Reshaping a nanobody interface with an XRE family transcriptional regulator

The target, an XRE family transcriptional regulator: MDKDLAHRNILSRFYQALDDLIAKKIIRGVNTYCRLYGIDRRNLTKQREDLSRSIFDVSWLVPLVSVYNISATWLLTGTGEMYT

The starting binder, a nanobody of 122 residues: QVQLVESGGGSVQPGESLRLSCQASGRPVSSFPVAWYRQAPGKQRELVARIGLLGGTNYGDSAWGRFTISRDNTRNTVYLQMTSLNVEDTAVYYCNGLVPSEDDLSSLTDYWGRGTQVTVSS

The two are predicted to dock like this:
């Protein structure tokens, strides 16, 4: 798999999961996620605007898996269900 | 209820270091994100550093590369290690906690300490 494509697909799923948590009102918004987990909101927004950027930090994925029951397999590979 | 008490401020010369402490009571410091903000006279309060629930850290532009935030769960305390201080770092430094309600984790309240003065002058 092209590394650039894998990178973009993982980030696309990250933002999809984050949007789903907001839609389900599990978190209020992106700023809340950033404040809770120590993420620079500016970088998270810039990375969303251009998925090919390299300002993503892999630790951004961790709360989705450890707190919100998002599948790590789905995040990394796109296979299976979004939630465990 | 959460209380946050800052300490460690003082007067130093340019190039010196200080470590600020924010001691929490009421809840474990590991159970909510903690941040340091600062405000110089006539300026808006600005983020200095934040540490999140899972240890993720985030620094304001003015602190980048010089300051380090850390958490000691056994002392229920968050530290700001400041190095290479200069005159522009003169400000009151405030500890902030973003604390979820025990009844509703989406209900968040900001708690603030009273602040500690840092003065850098030759």
């Amino acid at each position: 798999m092209d590394k650039d494509l894998a990178h973009r697909n993982i980030l696309s799923r990250f933002y999809q999961a984050l949007d789903d948590l907001i839609a389900k009102k599990i978190i209020r918004g992106v700023n809340t996620y950033c404040r809770l987990y120590g993420i620079d909101r500016r970088n998270l927004t810039k990375q969303r605007e251009d998925l090919s950027r390299s300002i993503f930090d892999v630790s951004w994925l961790v709360p989705l898996v450890s707190v919100y029951n998002i599948s790590a397999t789905w995040l990394l590979t796109g296979t299976g269900e979004m939630y465990t | 209820q959460v209380q946050l008490v800052e300490s460690g401020g003082g007067s130093v010369q340019p190039g010196e270091s200080l470590r600020l402490s924010c001691q929490a009571s009421g809840r474990p410091v590991s159970s909510f994100p903690v941040a340091w903000y600062r405000q110089a006279p006539g300026k808006q309060r600005e983020l200095v550093a934040r540490i999140g629930l899972l240890g993720g850290t985030n620094y304001g532009d003015s602190a980048w590369g010089r300051f380090t935030i850390s958490r000691d769960n056994t002392r229920n305390t968050v530290y700001l290690q400041m190095t290479s201080l200069n005159v522009e770092d003169t400000a009151v430094y405030y500890c902030n906690g973003l604390v979820p309600s025990e009844d509703d984790l989406s209900s968040l309240t900001d708690y603030w300490g009273r602040g500690t003065q840092v003065t850098v002058s030759s």

The site centres on target residues Lys25 to Arg42, a stretch of helix and loop rich in positive charge, with a further helical patch around Pro63. Numbering runs sequentially along each chain and follows no antibody scheme. All structures and outcomes here are model predictions, so experiments might tell a different story.

At the start, target Arg35 is surrounded by the binder's Pro33 in CDR1, Arg50 in CDR2, and Asn96, Leu98 and Asp110 in CDR3. Other CDR2 residues cover target Leu36 to Asp40 and Pro63, while the binder's framework Asp61 forms a salt bridge with target Arg42. Each trial makes replacements in the current lead, which is initially the starting binder.

Trial 1. What does R50L do, exchanging a CDR2 arginine for leucine?

Result: It is predicted to be neutral and is not kept. Leucine still lies against target Arg35, without bringing a second positive charge close to it. Elsewhere, binder Leu53, Leu105 and Leu108 gain contacts with target Leu36, Tyr68 and Thr32, respectively. Why these changes bring no benefit is unclear.

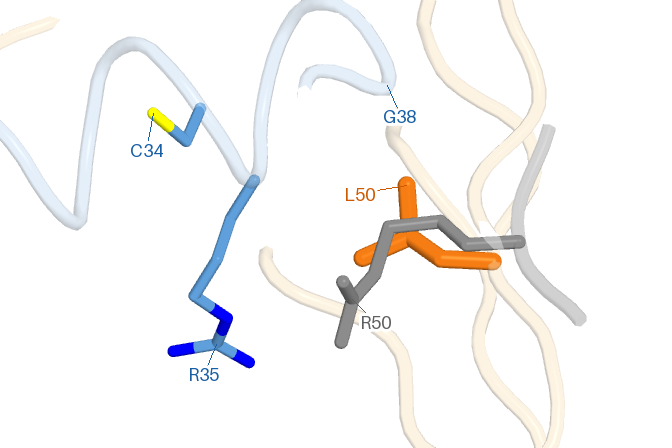
R50L, with the old side chain in gray, the new one in orange, and target Cys34, Arg35 and Gly38 in blue. Each close-up shows one of several predicted models, with close polar atoms joined by dashes; the discussion ignores those that don't recur across predictions.

Trial 2. How does R50F fare, with an aromatic ring at the same position?

Result: This is a far poorer predicted binder. Arginine rests against target Arg35, but the phenylalanine variant cannot be placed reliably on the target. A broad, rigid ring may not fit where arginine and leucine do.

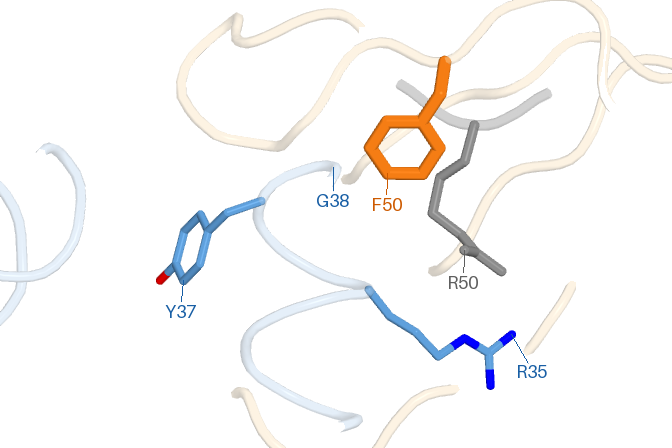
R50F beside target Arg35, Tyr37 and Gly38.

Trial 3. What follows from S106Y, which enlarges a CDR3 side chain?

Result: The predicted effect is positive, and the variant becomes the current lead. Serine only grazes target Arg28, whereas tyrosine lies along the target loop of Lys25, Ile26, Ile27 and Arg28, with a backbone hydrogen bond to Arg28. Lysine and arginine have long hydrocarbon stems, which probably help make this loop a good surface for a ring.

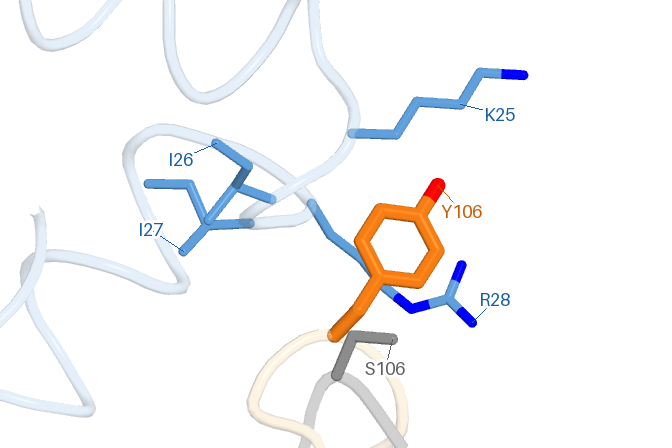
S106Y with target Lys25, Ile26, Ile27 and Arg28.

Trial 4. What if Y106D puts a negative charge there?

Result: The design is predicted to bind far worse. Tyrosine's contacts with the target loop give way to an uncertain binding arrangement. Aspartate might seem suited to target Lys25 and Arg28, but its charge apparently cannot stand in for the ring's surface.

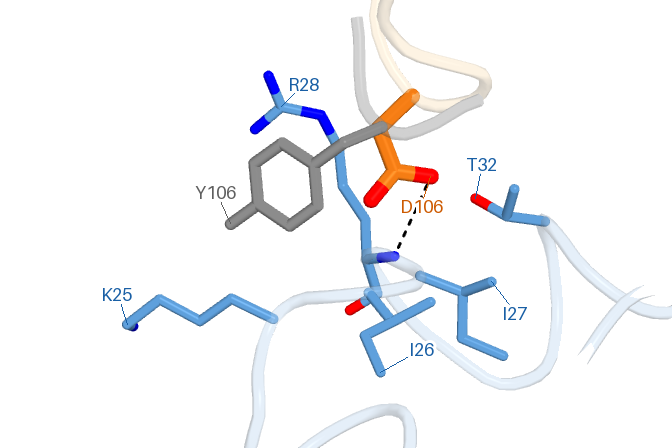
Y106D with target Lys25 to Arg28 and Thr32.

Trial 5. How do the paired replacements R50L/S107E, in CDR2 and CDR3, turn out?

Result: Together they are predicted to be beneficial, and both join Tyr106 in the current lead. Glu107 forms a salt bridge with target Arg28, which serine hardly reaches, and Leu50 keeps contact with target Arg35 while removing a like charge. The neutral first trial points toward the salt bridge as the source of the gain, but S107E is not tested alone.

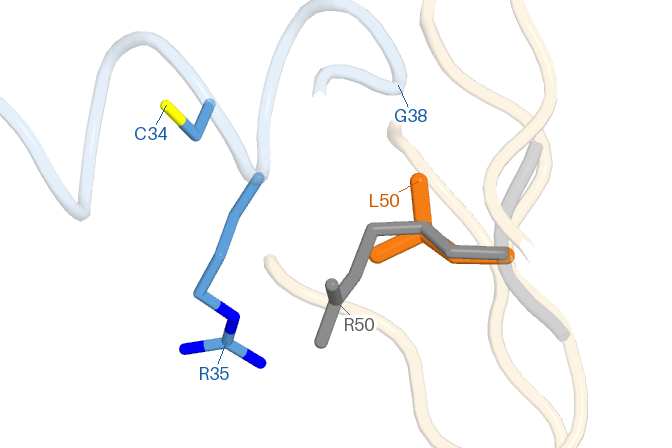
The R50L part of R50L/S107E, with target Cys34, Arg35 and Gly38.

Trial 6. What is the effect of L108H, a more polar choice in CDR3?

Result: It gives a poorer predicted binder. Both side chains only brush target Thr32 and Leu36, but binder Tyr106 loses its backbone hydrogen bond to target Arg28. The cost may therefore come from a shift in CDR3.

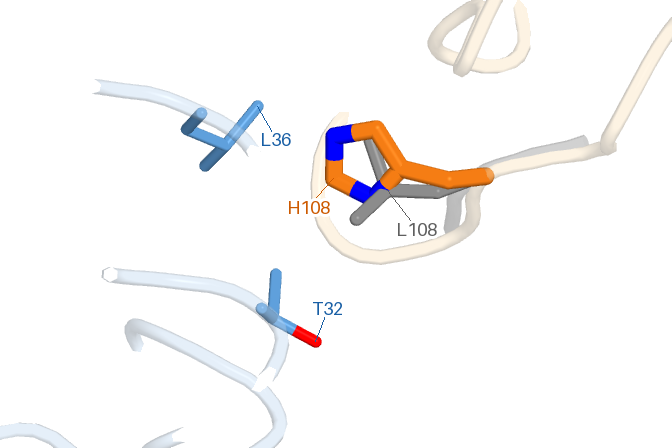
L108H near target Thr32 and Leu36.

Trial 7. How does the design respond to N58Y in CDR2?

Result: The predicted effect is strongly negative. Asparagine sits against the target loop of Gly38, Ile39 and Asp40, and with tyrosine no dependable complex emerges. Glycine allows a close approach to the backbone, so there may be little room for a ring.

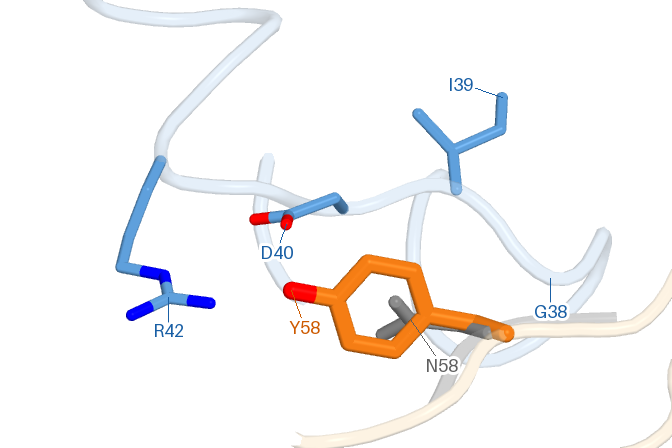
N58Y overlaid on the earlier design's pose, with target Gly38, Ile39, Asp40 and Arg42.

Trial 8. What happens with Y106V, a compact hydrophobic replacement?

Result: Predicted binding is much worse. Of the four target residues that tyrosine covers, valine reaches only Ile26, and faintly. It seems too short to span the loop.

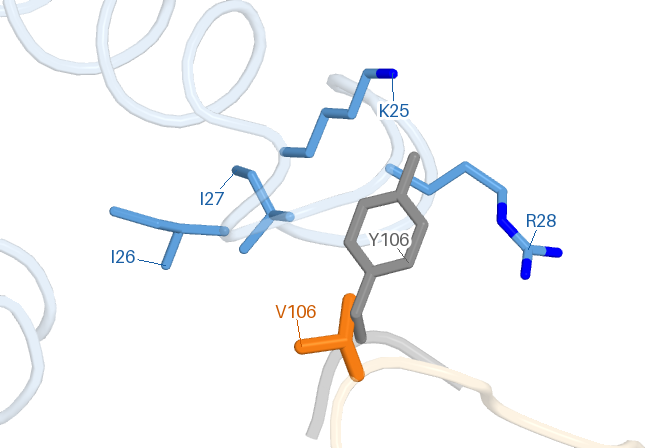
Y106V beside target Lys25 to Arg28.

Trial 9. What about Y106S, which restores the starting residue?

Result: The reversal is predicted to be deleterious, though less so than valine. Serine retains a backbone hydrogen bond to target Arg28 but gives up the packing along the loop. This suggests that the ring's contacts matter in their own right.

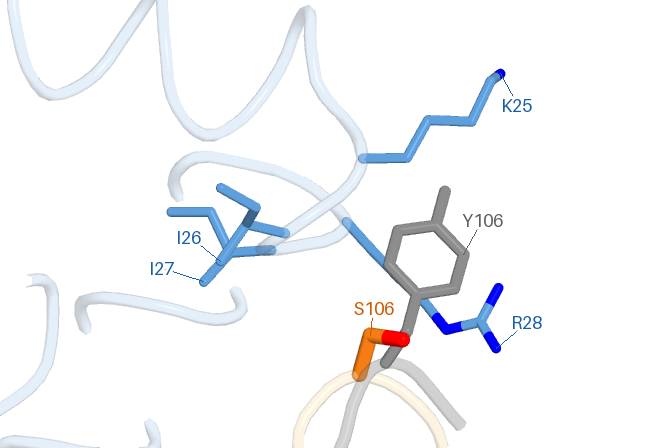
Y106S alongside target Lys25 to Arg28.

Trial 10. How does Y106D fare now that the binder carries Leu50 and Glu107?

Result: It is again a far poorer predicted binder, with no trustworthy arrangement to replace tyrosine's hold on the target loop. The same outcome in two backgrounds suggests that aspartate itself is a poor match here.

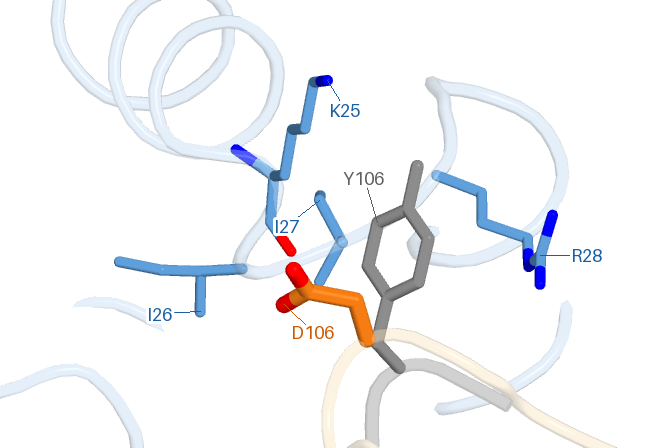
Y106D with target Lys25, Ile26, Ile27 and Arg28.

Trial 11. What does L54I do, swapping a CDR2 leucine for its isomer?

Result: It is predicted to be strongly deleterious. Isoleucine keeps leucine's contacts with target Tyr37 and Pro63 and even adds Val62, so the contacts do not explain the loss. Branching closer to the backbone might strain CDR2.

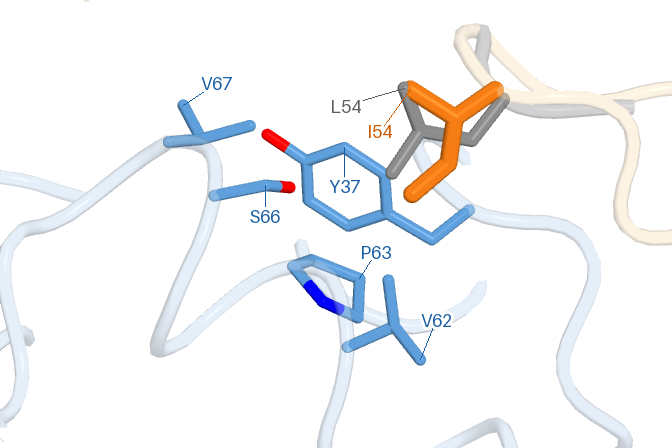
L54I among target Tyr37, Val62, Pro63, Ser66 and Val67.

Trial 12. What comes of L50F, from an aliphatic to an aromatic side chain?

Result: The variant is predicted to bind far worse. Leucine nestles against target Arg35, while phenylalanine leaves the binder's placement unresolved, as in trial 2. Both are hydrophobic, so size or shape is the likelier obstacle.

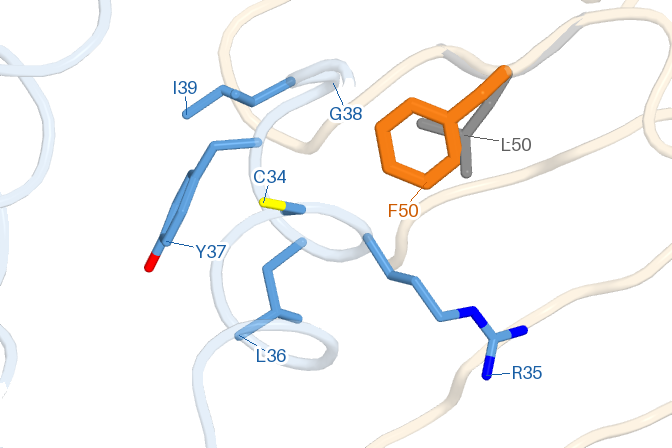
L50F overlaid on the earlier design's pose, with target Cys34 to Ile39.

Trial 13. How does the isomer swap L108I play out in CDR3?

Result: Its predicted effect is negative. Leucine's glancing contacts with target Thr32 and Leu36 become equally light ones with Arg28 and Thr32. That explains little, although this trial and L108H together suggest that leucine's shape suits the position.

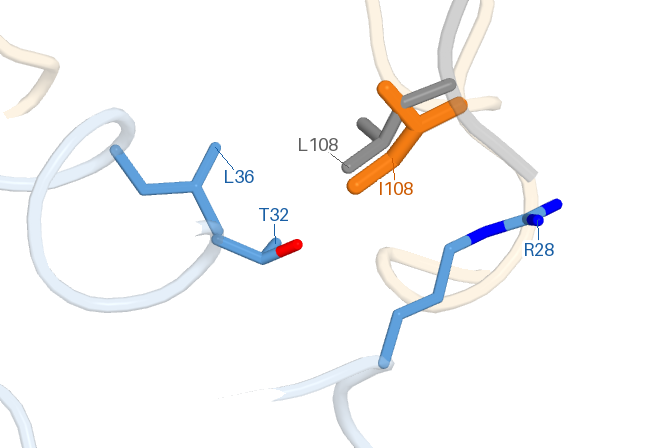
L108I near target Arg28, Thr32 and Leu36.

Trial 14. What does Y106I do, with one more carbon than valine?

Result: This is a poorer predicted binder than the current lead. Isoleucine reaches target Lys25 and Arg28 but no longer covers Ile26 or Ile27, and binder Glu107 loses its salt bridge. A new contact between binder Leu53 and target Leu36 apparently does not compensate.

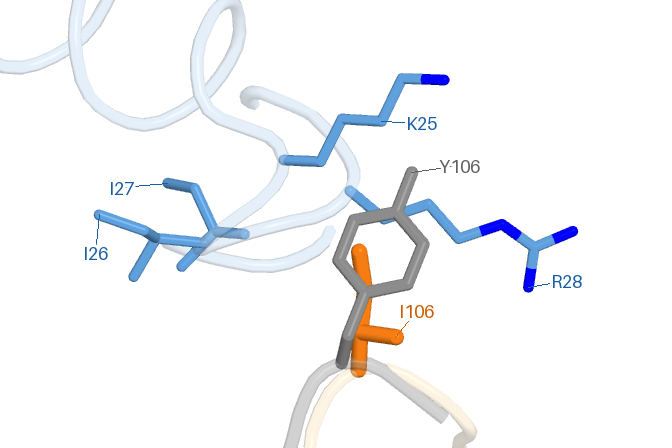
Y106I with target Lys25 to Arg28.

Trial 15. What happens when L53I/N58S changes two CDR2 residues at once?

Result: The pair is predicted to be highly deleterious. In the current lead, Leu53 rests on target Tyr37 and shares a backbone-to-backbone hydrogen bond with target Leu36, while Asn58 covers target Gly38 to Asp40. The variant has no reliable docked structure, and the loss cannot be assigned to either replacement.

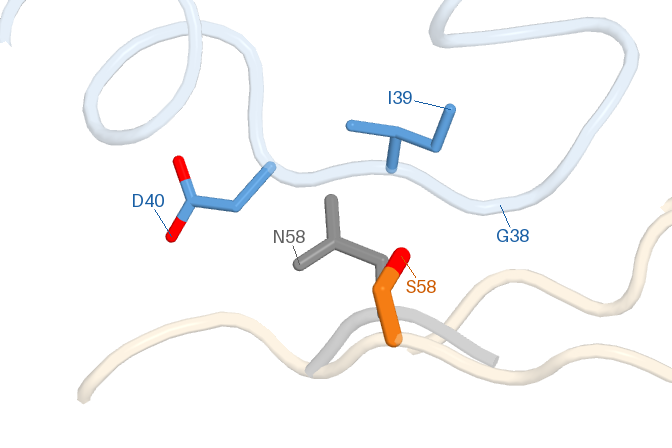
The N58S part of L53I/N58S overlaid on the earlier design's pose, with target Gly38, Ile39 and Asp40.

Trial 16. How does L54I/Y106L fare, altering both CDR2 and CDR3?

Result: It is predicted to bind much worse. The old residues touch target Tyr37, Pro63 and Lys25 to Arg28, but where the new ones sit is uncertain. L54I alone is very costly, so the pair says little about leucine at position 106.

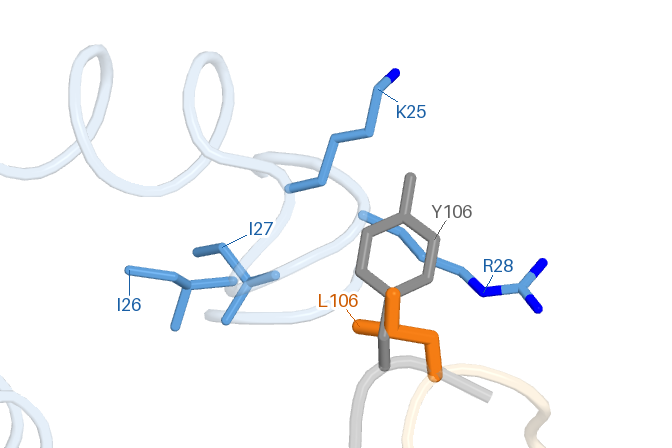
The Y106L part of L54I/Y106L, with target Lys25 to Arg28.

Trial 17. What follows from L98R, which adds a positive charge to CDR3?

Result: The predicted effect is sharply negative, and the complex can no longer be modelled with confidence. Leucine leans on target Arg35, so an arginine in its place may bring repulsion, crowding or both.

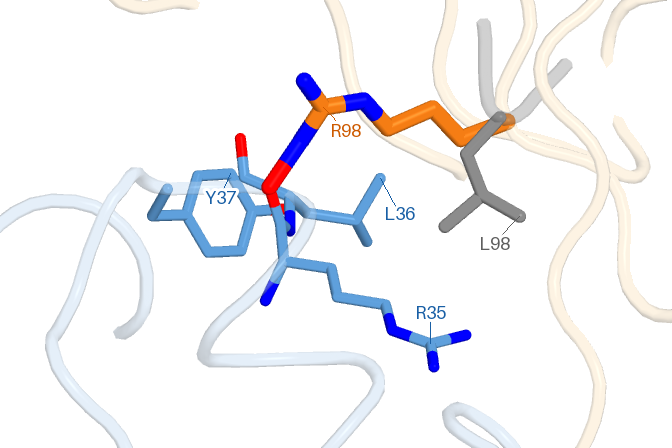
L98R beside target Arg35, Leu36 and Tyr37.

Trial 18. What if L98G removes that side chain altogether?

Result: The variant is a better predicted binder and becomes the current lead. Glycine keeps only a trace of leucine's contact with target Arg35, but other contacts change. Binder Tyr106 lets go of target Ile26 and exchanges its earlier hydrogen bond to target Arg28 for one between the two backbones. Binder Glu107 now also lies against that arginine, and binder Leu53 against target Leu36. Glycine's small size or flexibility may let the loops settle more favorably.

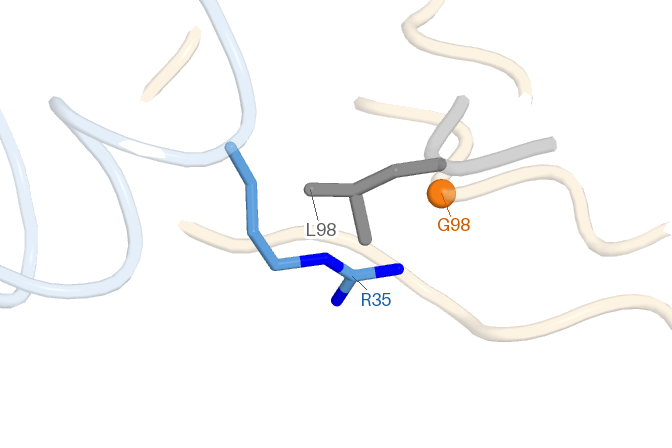
L98G next to target Arg35.

The best design overall carries R50L/L98G/S106Y/S107E and is predicted to bind far better than the start, with a confidently modelled interface.

Its sequence: QVQLVESGGGSVQPGESLRLSCQASGRPVSSFPVAWYRQAPGKQRELVALIGLLGGTNYGDSAWGRFTISRDNTRNTVYLQMTSLNVEDTAVYYCNGGVPSEDDLYELTDYWGRGTQVTVSS

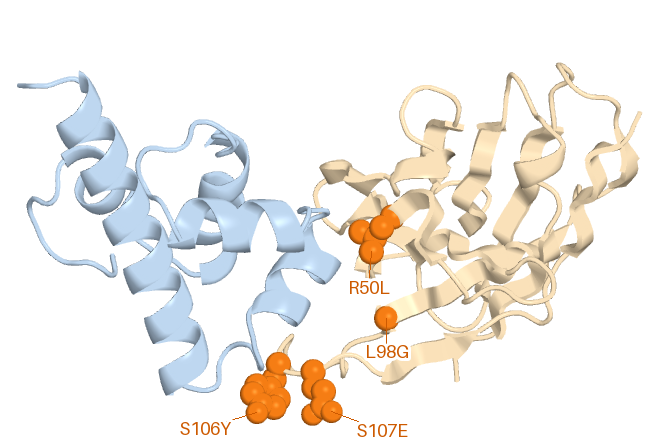
The whole final complex, with the target in pale blue, the binder in pale orange and the side chains that differ from the start as orange spheres.

The predictions favor a binder built around two target arginines. At target Arg35, the binder supplies a salt bridge from Asp110, a hydrogen bond from Asn96, and nonpolar contacts from Pro33, Leu50 and Leu108, with glycine preferred at position 98. At target Arg28 and its loop, the favored pairing is a broad tyrosine ring at binder position 106 and an acidic glutamate at 107.

Across the rest of the site, the predictions support keeping binder Leu54 against target Tyr37 and Pro63, and the compact Asn58 against target Gly38 to Asp40. Binder Leu53 and Leu105 cover target Leu36, and Asp61 pairs with target Arg42, though no trial isolates their contributions. The predictions argue against aromatic rings at binder positions 50 and 58, arginine at 98, and aspartate, serine, valine or isoleucine at 106. They also disfavor histidine at 108, and even the seemingly mild change from leucine to isoleucine at 54 or 108.